The target was the bacterial HTH-type transcriptional repressor AseR.

Target sequence: MNRSCCAIEDTPLTPGDVERLERLAELARALCDPTRLAILEMIAANPEPLCVCHLTDRLPVSQPTVSHHLRILREAGLVVAQRRGTWAYYEATDLGRAALHALSHLVLEPVTR

Starting antibody Fv, numbered sequentially along each chain: VH: QVQLQESGPGLVKPSETLSLTCTVSGFSLDKVAWHWVRQAPGKGLEWLGVILFDGVTWYNTPFTSRLTISVDTSKNQFSLKLSSVTAADTAVYYCARQDPDSDYHWGQGTLVTVSS VL: EIVLTQSPDFQSVTPKEKVTITCRASQSGSDSVHWYQQKPDQSPKLLIKHDSELLSGIPSRFSGSGSGTDFTLTINSLEAEDAATYYCQQHSRTSTTFGQGTKLEIK

This is the structural model for those sequences.
């Protein structure tokens, strides 16, 4: 019998493969929280940038919790902050919108075989 | 009537880290921004950076690799660390609170001299 | 990055004269300009916020105007106590910038 399932190519992960997978894991970790996803979705859906107060008013969590999630999203490159007076205002990056789209596609794709 | 008081060593050796604390007392106001500004002897005002009440920071470009600003709201304190100092970092250092209406409340300033 | 350039750097002026100090932003930032007075060995003192809003307790001889990239501070009848260095300031989305300063002397 052929041993093709056990006879794989001797091709270890390149440094570039490791970097890409580490980035993907960072993005997945940043998206792996329902409150954080809700924050990203609210920011991405709004035509204007949102401040922490707008998000806190619409979520059953404290402002420090919202700020914590915003830091994770910002460090992952999913949102960007801009200062207006004494406030930070947030808008989604292209990566943040793409991440939401990709996750929505996974949930909506029919499972096959 | 808000009062800001800078504190820290007045003399720092070259290559070391300059550390300052600003203690805030008097009228408390939510949703403010905290700044550090310095002024070398005989020179103009130089903005170093800002930290907002929610912890987001922006630093002036020349300082992005050396400067850390932080806040401890439980102690009404915010701080500055400037690493790898040289004689060019000798200045009066001011802390300041920016209120939402753009009023700017300055500390008294503290002279820091960088000398061996 | 916005750079604020003041004019002049220095001016010697006679009491009761009108003094105009200009502040030019290197690009339109849509944010207001604020004006400060600093006397020797003192912290800066806010005179005018949001281009033209005079703070309480500041003499009415001070006024501010401008928009876009060009802003002015005017002292309509200079007094000896107005000898000081004046700074403009602007907040942007990522920074805060001060002009280089304008020193006024009496005489």
């Amino acid at each position: 019998m052929n041993r093709s399932c056990c006879a794989i190519e001797d091709t270890p992960l390149t440094p570039g493969d490791v970097e890409r997978l580490e980035r993907l894991a960072e993005l997945a970790r940043a998206l792996c929280d329902p409150t954080r996803l809700a924050i990203l979705e609210m920011i991405a859906a709004n035509p204007e940038p949102l401040c922490v107060c707008h998000l806190t008013d619409r979520l059953p969590v404290s402002q420090p919790t919202v700020s914590h999630h915003l830091r994770i999203l910002r460090e992952a490159g999913l949102v960007v902050a801009q200062r207006r007076g004494t406030w930070a205002y947030y808008e989604a990056t292209d990566l943040g919108r793409a991440a939401l789209h990709a996750l929505s596609h996974l949930v909506l794709e029919p499972v096959t075989r | 009537q808000v009062q800001l008081q800078e504190s820290g060593p007045g003399l720092v050796k070259p290559s070391e880290t300059l550390s300052l604390t600003c203690t805030v007392s008097g009228f408390s106001l939510d949703k403010v921004a905290w700044h550090w500004v310095r002024q070398a002897p005989g020179k103009g005002l130089e903005w170093l950076g800002v930290i907002l009440f929610d912890g987001v920071t922006w630093y002036n470009t020349p300082f992005t690799s050396r400067l850390t600003i932080s806040v401890d709201t439980s102690k009404n304190q915010f701080s500055l660390k400037l690493s790898s100092v040289t004689a060019a970092d000798t200045a009066v250092y001011y802390c300041a609170r920016q209120d939402p209406d753009s009023d700017y409340h300055w500390g008294q300033g503290t002279l820091v001299t960088v000398s061996s | 990055e916005i750079v604020l350039t003041q004019s002049p750097d220095f001016q010697s002026v006679t009491p009761k004269e009108k003094v105009t100090i200009t502040c030019r932003a290197s690009q339109s930032g849509s944010d207001s300009v604020h004006w400060y007075q600093q006397k020797p060995d003192q912290s800066p003192k806010l005179l005018i916020k949001h281009d033209s809003e005079l703070l309480s307790g500041i003499p009415s001889r001070f006024s501010g105007s401008g928009s876009g990239t060009d802003f002015t501070l005017t002292i309509n009848s200079l007094e000896a106590e107005d000898a000081a260095t004046y700074y403009c300031q602007q907040h942007s989305r990522t920074s805060t910038t001060f002009g280089q300063g304008t020193k006024l002397e009496i005489k």

All structures and binding effects were computed rather than measured.

## Variant 1

Heavy-chain F53Y/W58F with light-chain R93S was evaluated for its effect on binding, and the prediction was neutral. Both new CDR-H2 rings kept their predecessors' contacts, Y53 with target V52, Q63 and W87, and F58 with target A81, Q82 and R83. In CDR-L3, serine gave up the contacts with target Q82 but removed a positive charge near target R84. Hydrogen bonds also appeared from heavy-chain D54 to target Y90 and from light-chain H91 to target R83, so gains and losses may have cancelled.

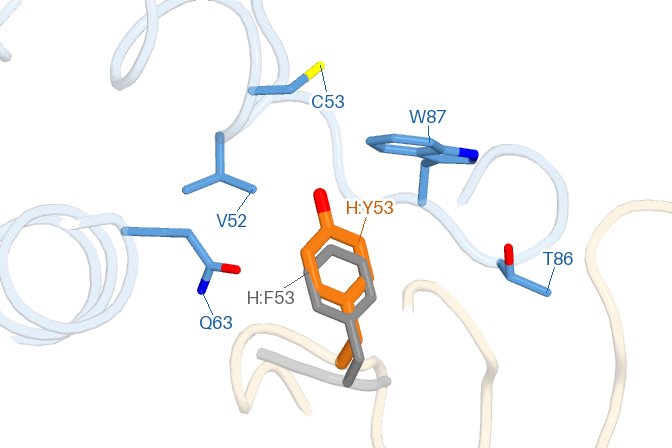
Heavy-chain F53Y near target V52, Q63 and W87, with the old side chain gray, the new one orange and target residues blue. Each close-up shows one of several predicted models, with close polar atoms joined by dashes; the text goes by what most predictions agree on, which may be fewer bonds.

## Variant 2

Heavy-chain L52T/W58F was predicted to be neutral for binding. The smaller threonine stayed against target R83, T86 and W87 but no longer reached A88. Heavy-chain F53 left target V52 and formed a main-chain hydrogen bond with target T86, while heavy-chain D54 settled against target V52 and W87. This exchange brought no clear gain, and the starting design remained the running best.

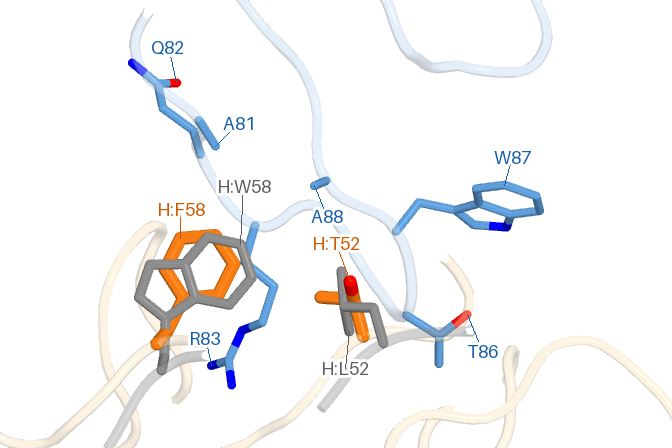
Heavy-chain L52T/W58F beside target A81 to R83 and T86 to A88.

## Variant 3

Once heavy-chain D99K and light-chain R93E were made, the predicted interaction was undermined. D99, in CDR-H3, had only grazed target T86, whereas R93 had lain against target Q82 and hydrogen-bonded to it. Glutamate might have been expected to suit nearby target R84, but the variant could not be placed reliably, leaving the effect of each charge reversal unresolved.

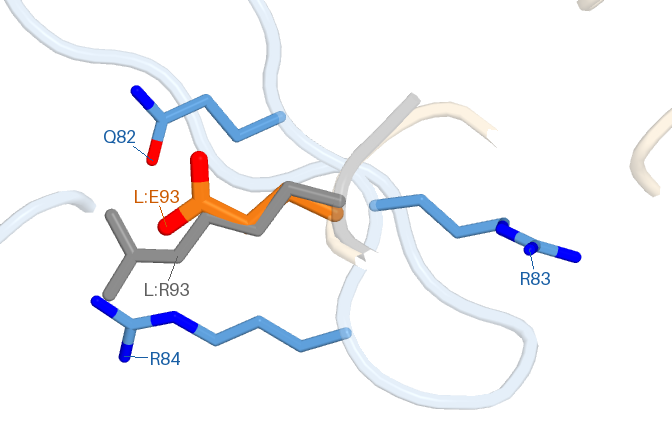
Light-chain R93E, overlaid on the earlier pose, near target Q82, R83 and R84.

## Variant 4

The variant combining heavy-chain F53Y with light-chain R93K was a weaker predicted binder than the running best. Tyrosine added a hydroxyl to a ring that had touched target V52, Q63 and W87. Lysine kept the positive charge and may have reproduced arginine's bond to target Q82 poorly, although no dependable pose was available to check this.

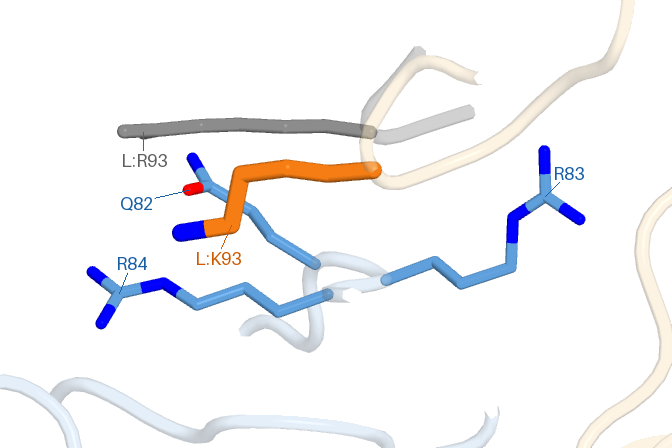
Light-chain R93K, overlaid on the earlier pose, near target Q82, R83 and R84.

## Variant 5

With heavy-chain Q98Y and light-chain S95R, the antibody was expected to bind the target worse. Q98, in CDR-H3, had rested against target T86, and the backbone of S95, in CDR-L3, had hydrogen-bonded to target R83. The new binding geometry was uncertain, but crowding by tyrosine and repulsion between the arginines were both plausible.

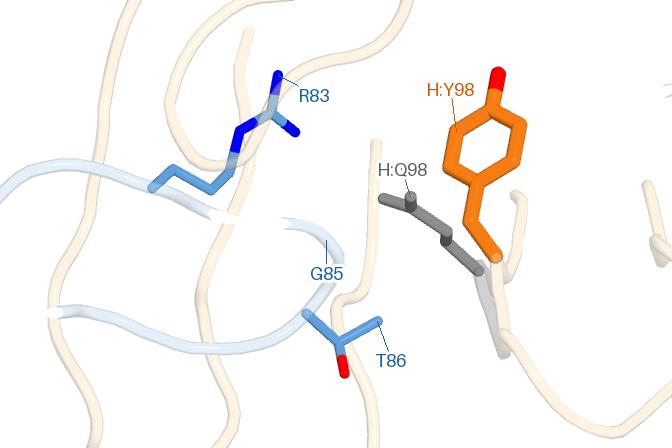
Heavy-chain Q98Y, overlaid on the earlier pose, near target R83, G85 and T86.

## Variant 6

Heavy-chain W58F with light-chain R93P was evaluated, and the predicted effect on binding was favorable. Phenylalanine still covered target A81, Q82 and R83. Proline lost the hydrogen bond to target Q82 but stayed against it, kept the main-chain bond with R83 and removed the like charge near R84. Heavy-chain V56 gained contact with target A88, while heavy-chain F53 lost target V52.

Charge relief and a stiffer CDR-L3 may have helped, though neither mutation was tested alone. Both were carried forward.

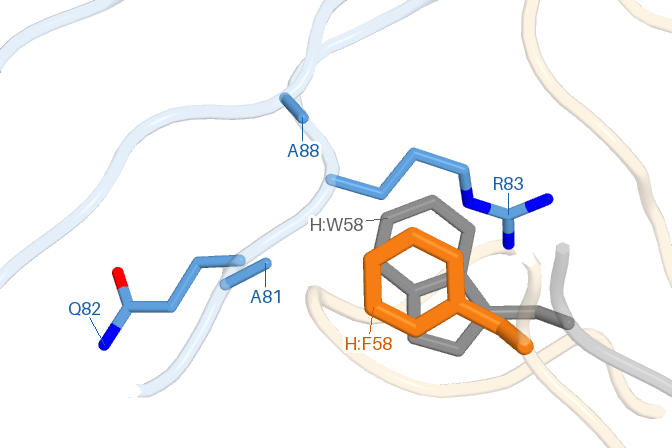
Heavy-chain W58F beside target A81, Q82, R83 and A88.

## Variant 7

Heavy-chain V50D/L52T with light-chain S95E was predicted to be strongly favorable for binding. In CDR-H2, valine had merely touched target R83, whereas aspartate formed a salt bridge with it. T52 retained contact with target T86 and W87 but left R83 and A88. As in variant 2, heavy-chain F53 gained a main-chain bond with target T86, and heavy-chain D54 met target V52 and W87. Light-chain E95 kept the backbone bond to target R83.

The salt bridge was a likely contributor, but its effect was not isolated. All three mutations entered the running best.

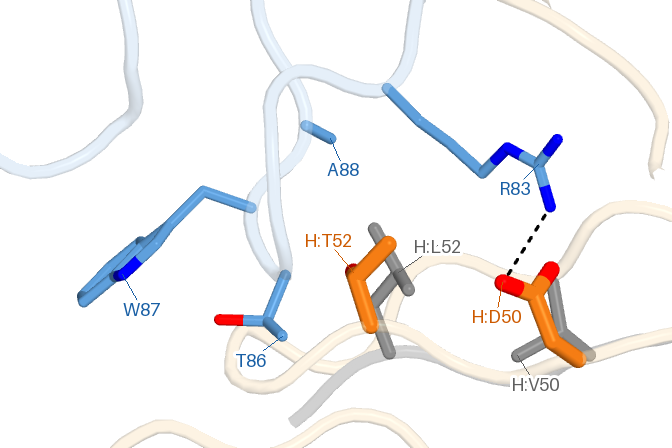
Heavy-chain V50D/L52T beside target R83, T86, W87 and A88.

## Variant 8

After heavy-chain V32A and light-chain S92D/T94E were introduced, the modelled interaction weakened. Heavy-chain position 32, in CDR-H1, and light-chain position 94 remained at the fringe of the interface. D92 preserved the backbone bond to target R83, and heavy-chain D50 added packing against that arginine. These contacts did not explain the decline.

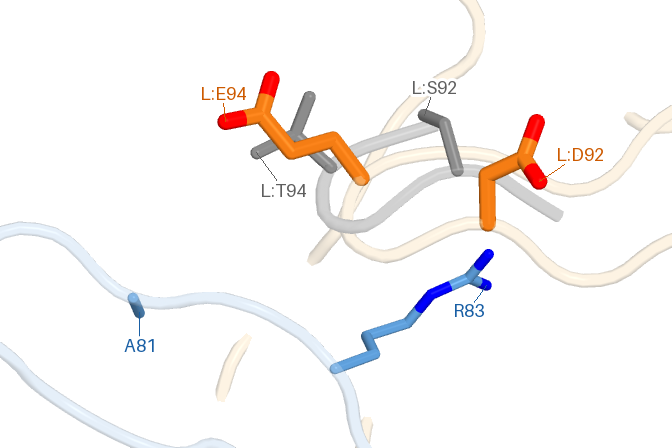
Light-chain S92D/T94E near target A81 and R83.

## Variant 9

The variant carrying heavy-chain F58M and light-chain P93Y was a far weaker predicted binder than the running best. F58 had covered target A81, Q82, R83 and A88, and P93 had met target Q82 and the R83 backbone. No reliable pose emerged. Replacing a flat ring with a flexible chain, or a compact proline with a bulky tyrosine, may have spoiled the fit along this target strand.

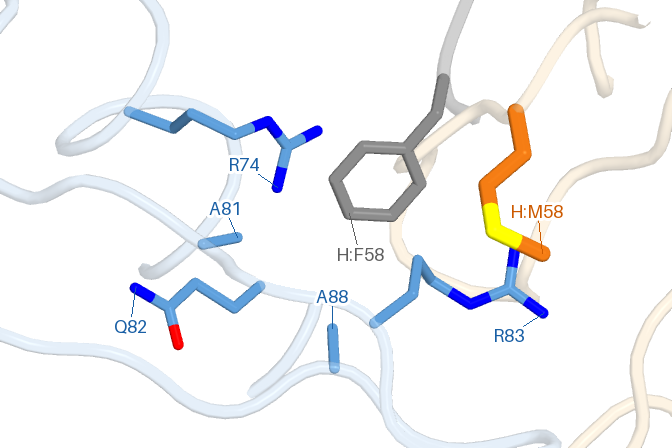
Heavy-chain F58M near target R74, A81 to R83 and A88.

## Variant 10

With heavy-chain D50V/F58Y and light-chain E95S, the antibody was computed to bind far worse. The reversions removed two acidic side chains, including the salt-bridge partner of target R83, while tyrosine added a hydroxyl to the ring covering target A81 to R83. Loss of the salt bridge was a reasonable explanation, but the pose was uncertain and the mutations were not separated.

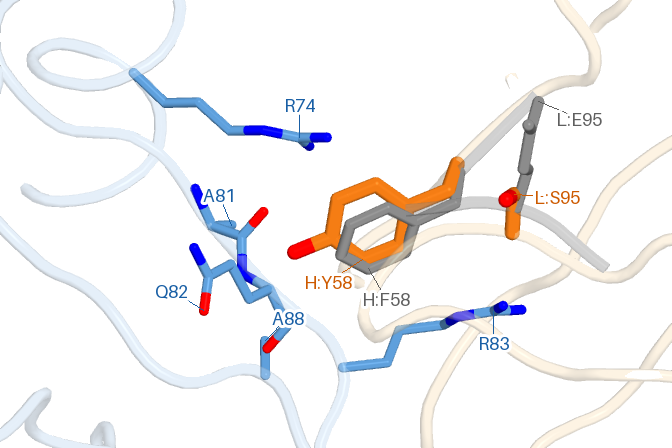
Heavy-chain F58Y and light-chain E95S, overlaid on the earlier pose, near target R74, A81 to R83 and A88.

## Variant 11

Light-chain S92D was evaluated alone, and the predicted effect on binding was unfavorable. As in variant 8, the backbone bond to target R83 persisted and heavy-chain D50 gained packing against R83, so no lost contact accounted for the result. The added carboxylate may have paid a cost for shedding water without gaining a salt bridge of its own.

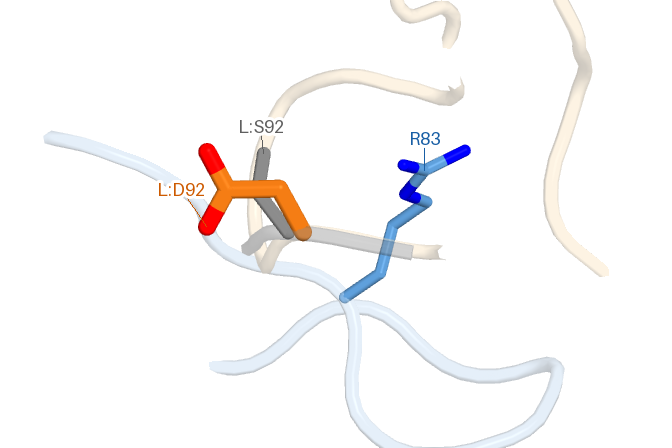
Light-chain S92D beside target R83.

## Variant 12

Heavy-chain Q98L was neutral for predicted binding. Leucine lay against target T86 just as glutamine had, suggesting that this contact did not depend on the polar amide and that a side chain of similar size could serve. The running best kept Q98.

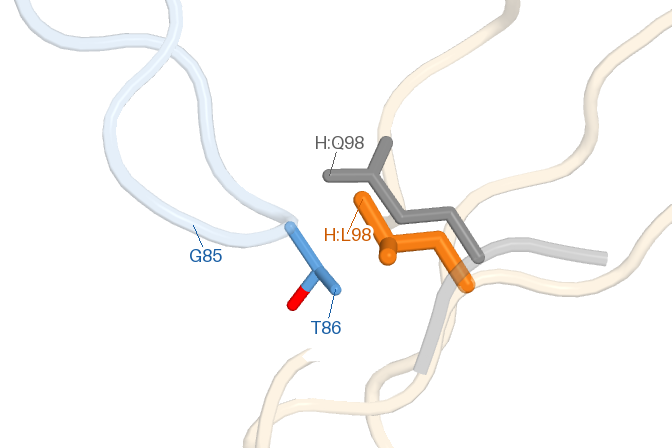
Heavy-chain Q98L beside target G85 and T86.

## Variant 13

Once heavy-chain D99T was made, the predicted interaction was strengthened. Threonine, like aspartate, only brushed target T86, and heavy-chain K31 lost its contact with target W87, so the contacts did not explain the gain. Removing the charge or altering the shape of CDR-H3 may have helped indirectly. The mutation was carried forward.

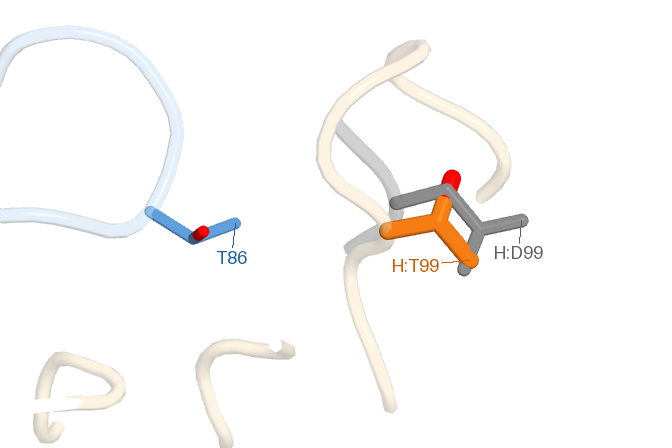
Heavy-chain D99T near target T86.

## Variant 14

The light-chain P93V/T96P variant was a far weaker predicted binder than the running best. Valine scarcely reached target Q82 and R83, and P96 touched R83 without threonine's hydrogen bond. The backbone bonds from light-chain positions 92, 93 and 95 to target R83 also disappeared. New packing by heavy-chain K31 on target W87 and heavy-chain D50 on target R83 did not compensate. Moving the proline probably reshaped CDR-L3 and misaligned its backbone.

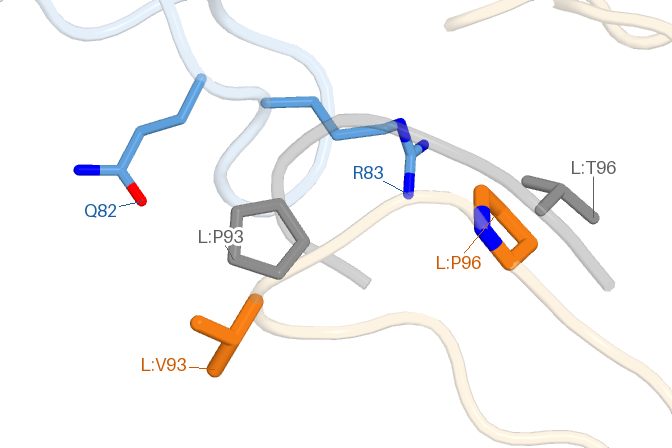
Light-chain P93V/T96P beside target Q82 and R83.

## Variant 15

With heavy-chain D50Y/F53V and light-chain T96N, the antibody was expected to bind far worse. The mutations removed the carboxylate paired with target R83, the ring lying against target W87 and the threonine hydrogen-bonded to R83. Any of these losses could have mattered, and the complex was too poorly defined to distinguish them.

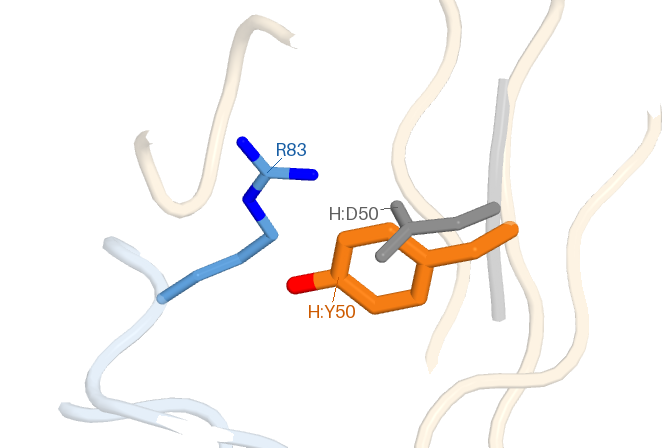
Heavy-chain D50Y, overlaid on the earlier pose, beside target R83.

## Variant 16

Heavy-chain T52L/F58W with light-chain P93R was evaluated, and the predicted effect was strongly unfavorable. Leucine regained target A88, tryptophan covered the same residues as phenylalanine, and arginine recovered its bond to target Q82 while returning positive charge near R84. Heavy-chain V56 gained contact with target R74, but heavy-chain F53 lost its main-chain bond with target T86, and heavy-chain D54 left target V52 and W87.

This mirrored variants 2 and 7, suggesting that threonine at heavy-chain position 52 let CDR-H2 fit more closely, although that had brought no net benefit in variant 2.

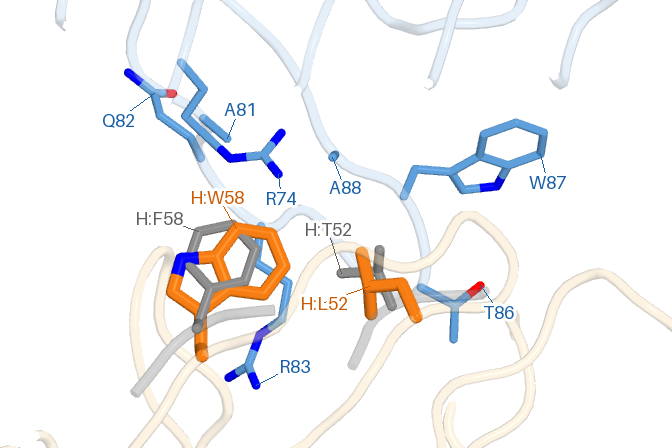
Heavy-chain T52L/F58W beside target R74, A81 to R83 and T86 to A88.

## Variant 17

Light-chain S92Y/T96W was predicted to be strongly unfavorable for binding. Both small residues had hydrogen-bonded to target R83, S92 through its backbone. Two large aromatic side chains may have crowded the space around that arginine, but no trustworthy pose was obtained.

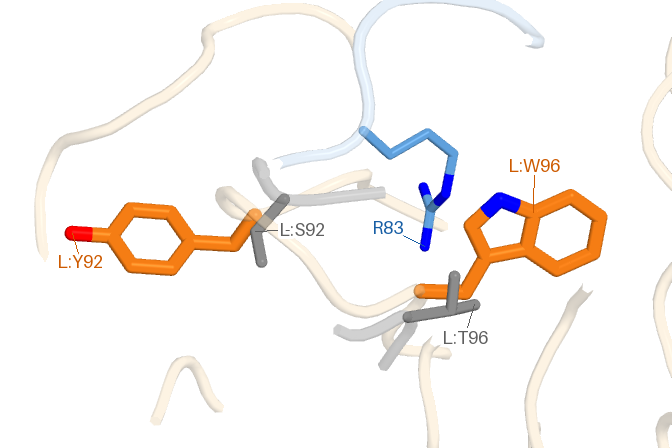
Light-chain S92Y/T96W near target R83.

## The resulting design

The overall best was variant 13, carrying heavy-chain V50D/L52T/W58F/D99T and light-chain R93P/S95E. It was predicted to bind far better than the starting design, with moderate confidence in the modelled interface.

Final sequence: VH: QVQLQESGPGLVKPSETLSLTCTVSGFSLDKVAWHWVRQAPGKGLEWLGDITFDGVTFYNTPFTSRLTISVDTSKNQFSLKLSSVTAADTAVYYCARQTPDSDYHWGQGTLVTVSS VL: EIVLTQSPDFQSVTPKEKVTITCRASQSGSDSVHWYQQKPDQSPKLLIKHDSELLSGIPSRFSGSGSGTDFTLTINSLEAEDAATYYCQQHSPTETTFGQGTKLEIK

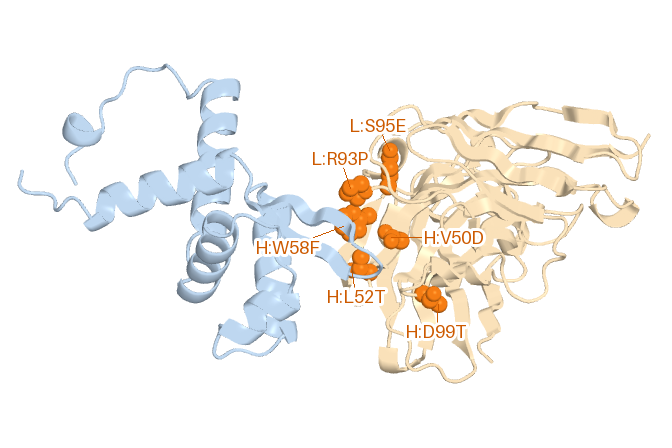
The whole final complex, with the target pale blue, the binder pale orange and side chains that differ from the start as orange spheres.

## What the predictions favored

The predictions favored a binder organized around target R83. Heavy-chain aspartate 50 supplied its salt bridge, while light-chain T96 and the backbone of light-chain S92, P93 and E95 supplied hydrogen bonds. This arrangement appeared to suit small, uncharged polar residues at 92 and 96, and proline at 93, which put no positive charge near target R84.

Around that center, the favored heavy-chain residues were phenylalanine 58 over target A81 to R83, and threonine 52 and phenylalanine 53 at target T86 and W87. Heavy-chain position 98 accepted glutamine or leucine, and position 99 did better with threonine than aspartate.

The predictions argued against aspartate at light-chain 92, so extra negative charge near target R83 was not always useful. Combinations that removed heavy-chain D50, put bulky aromatics into CDR-L3 or moved its proline to position 96 all had far weaker predicted binding.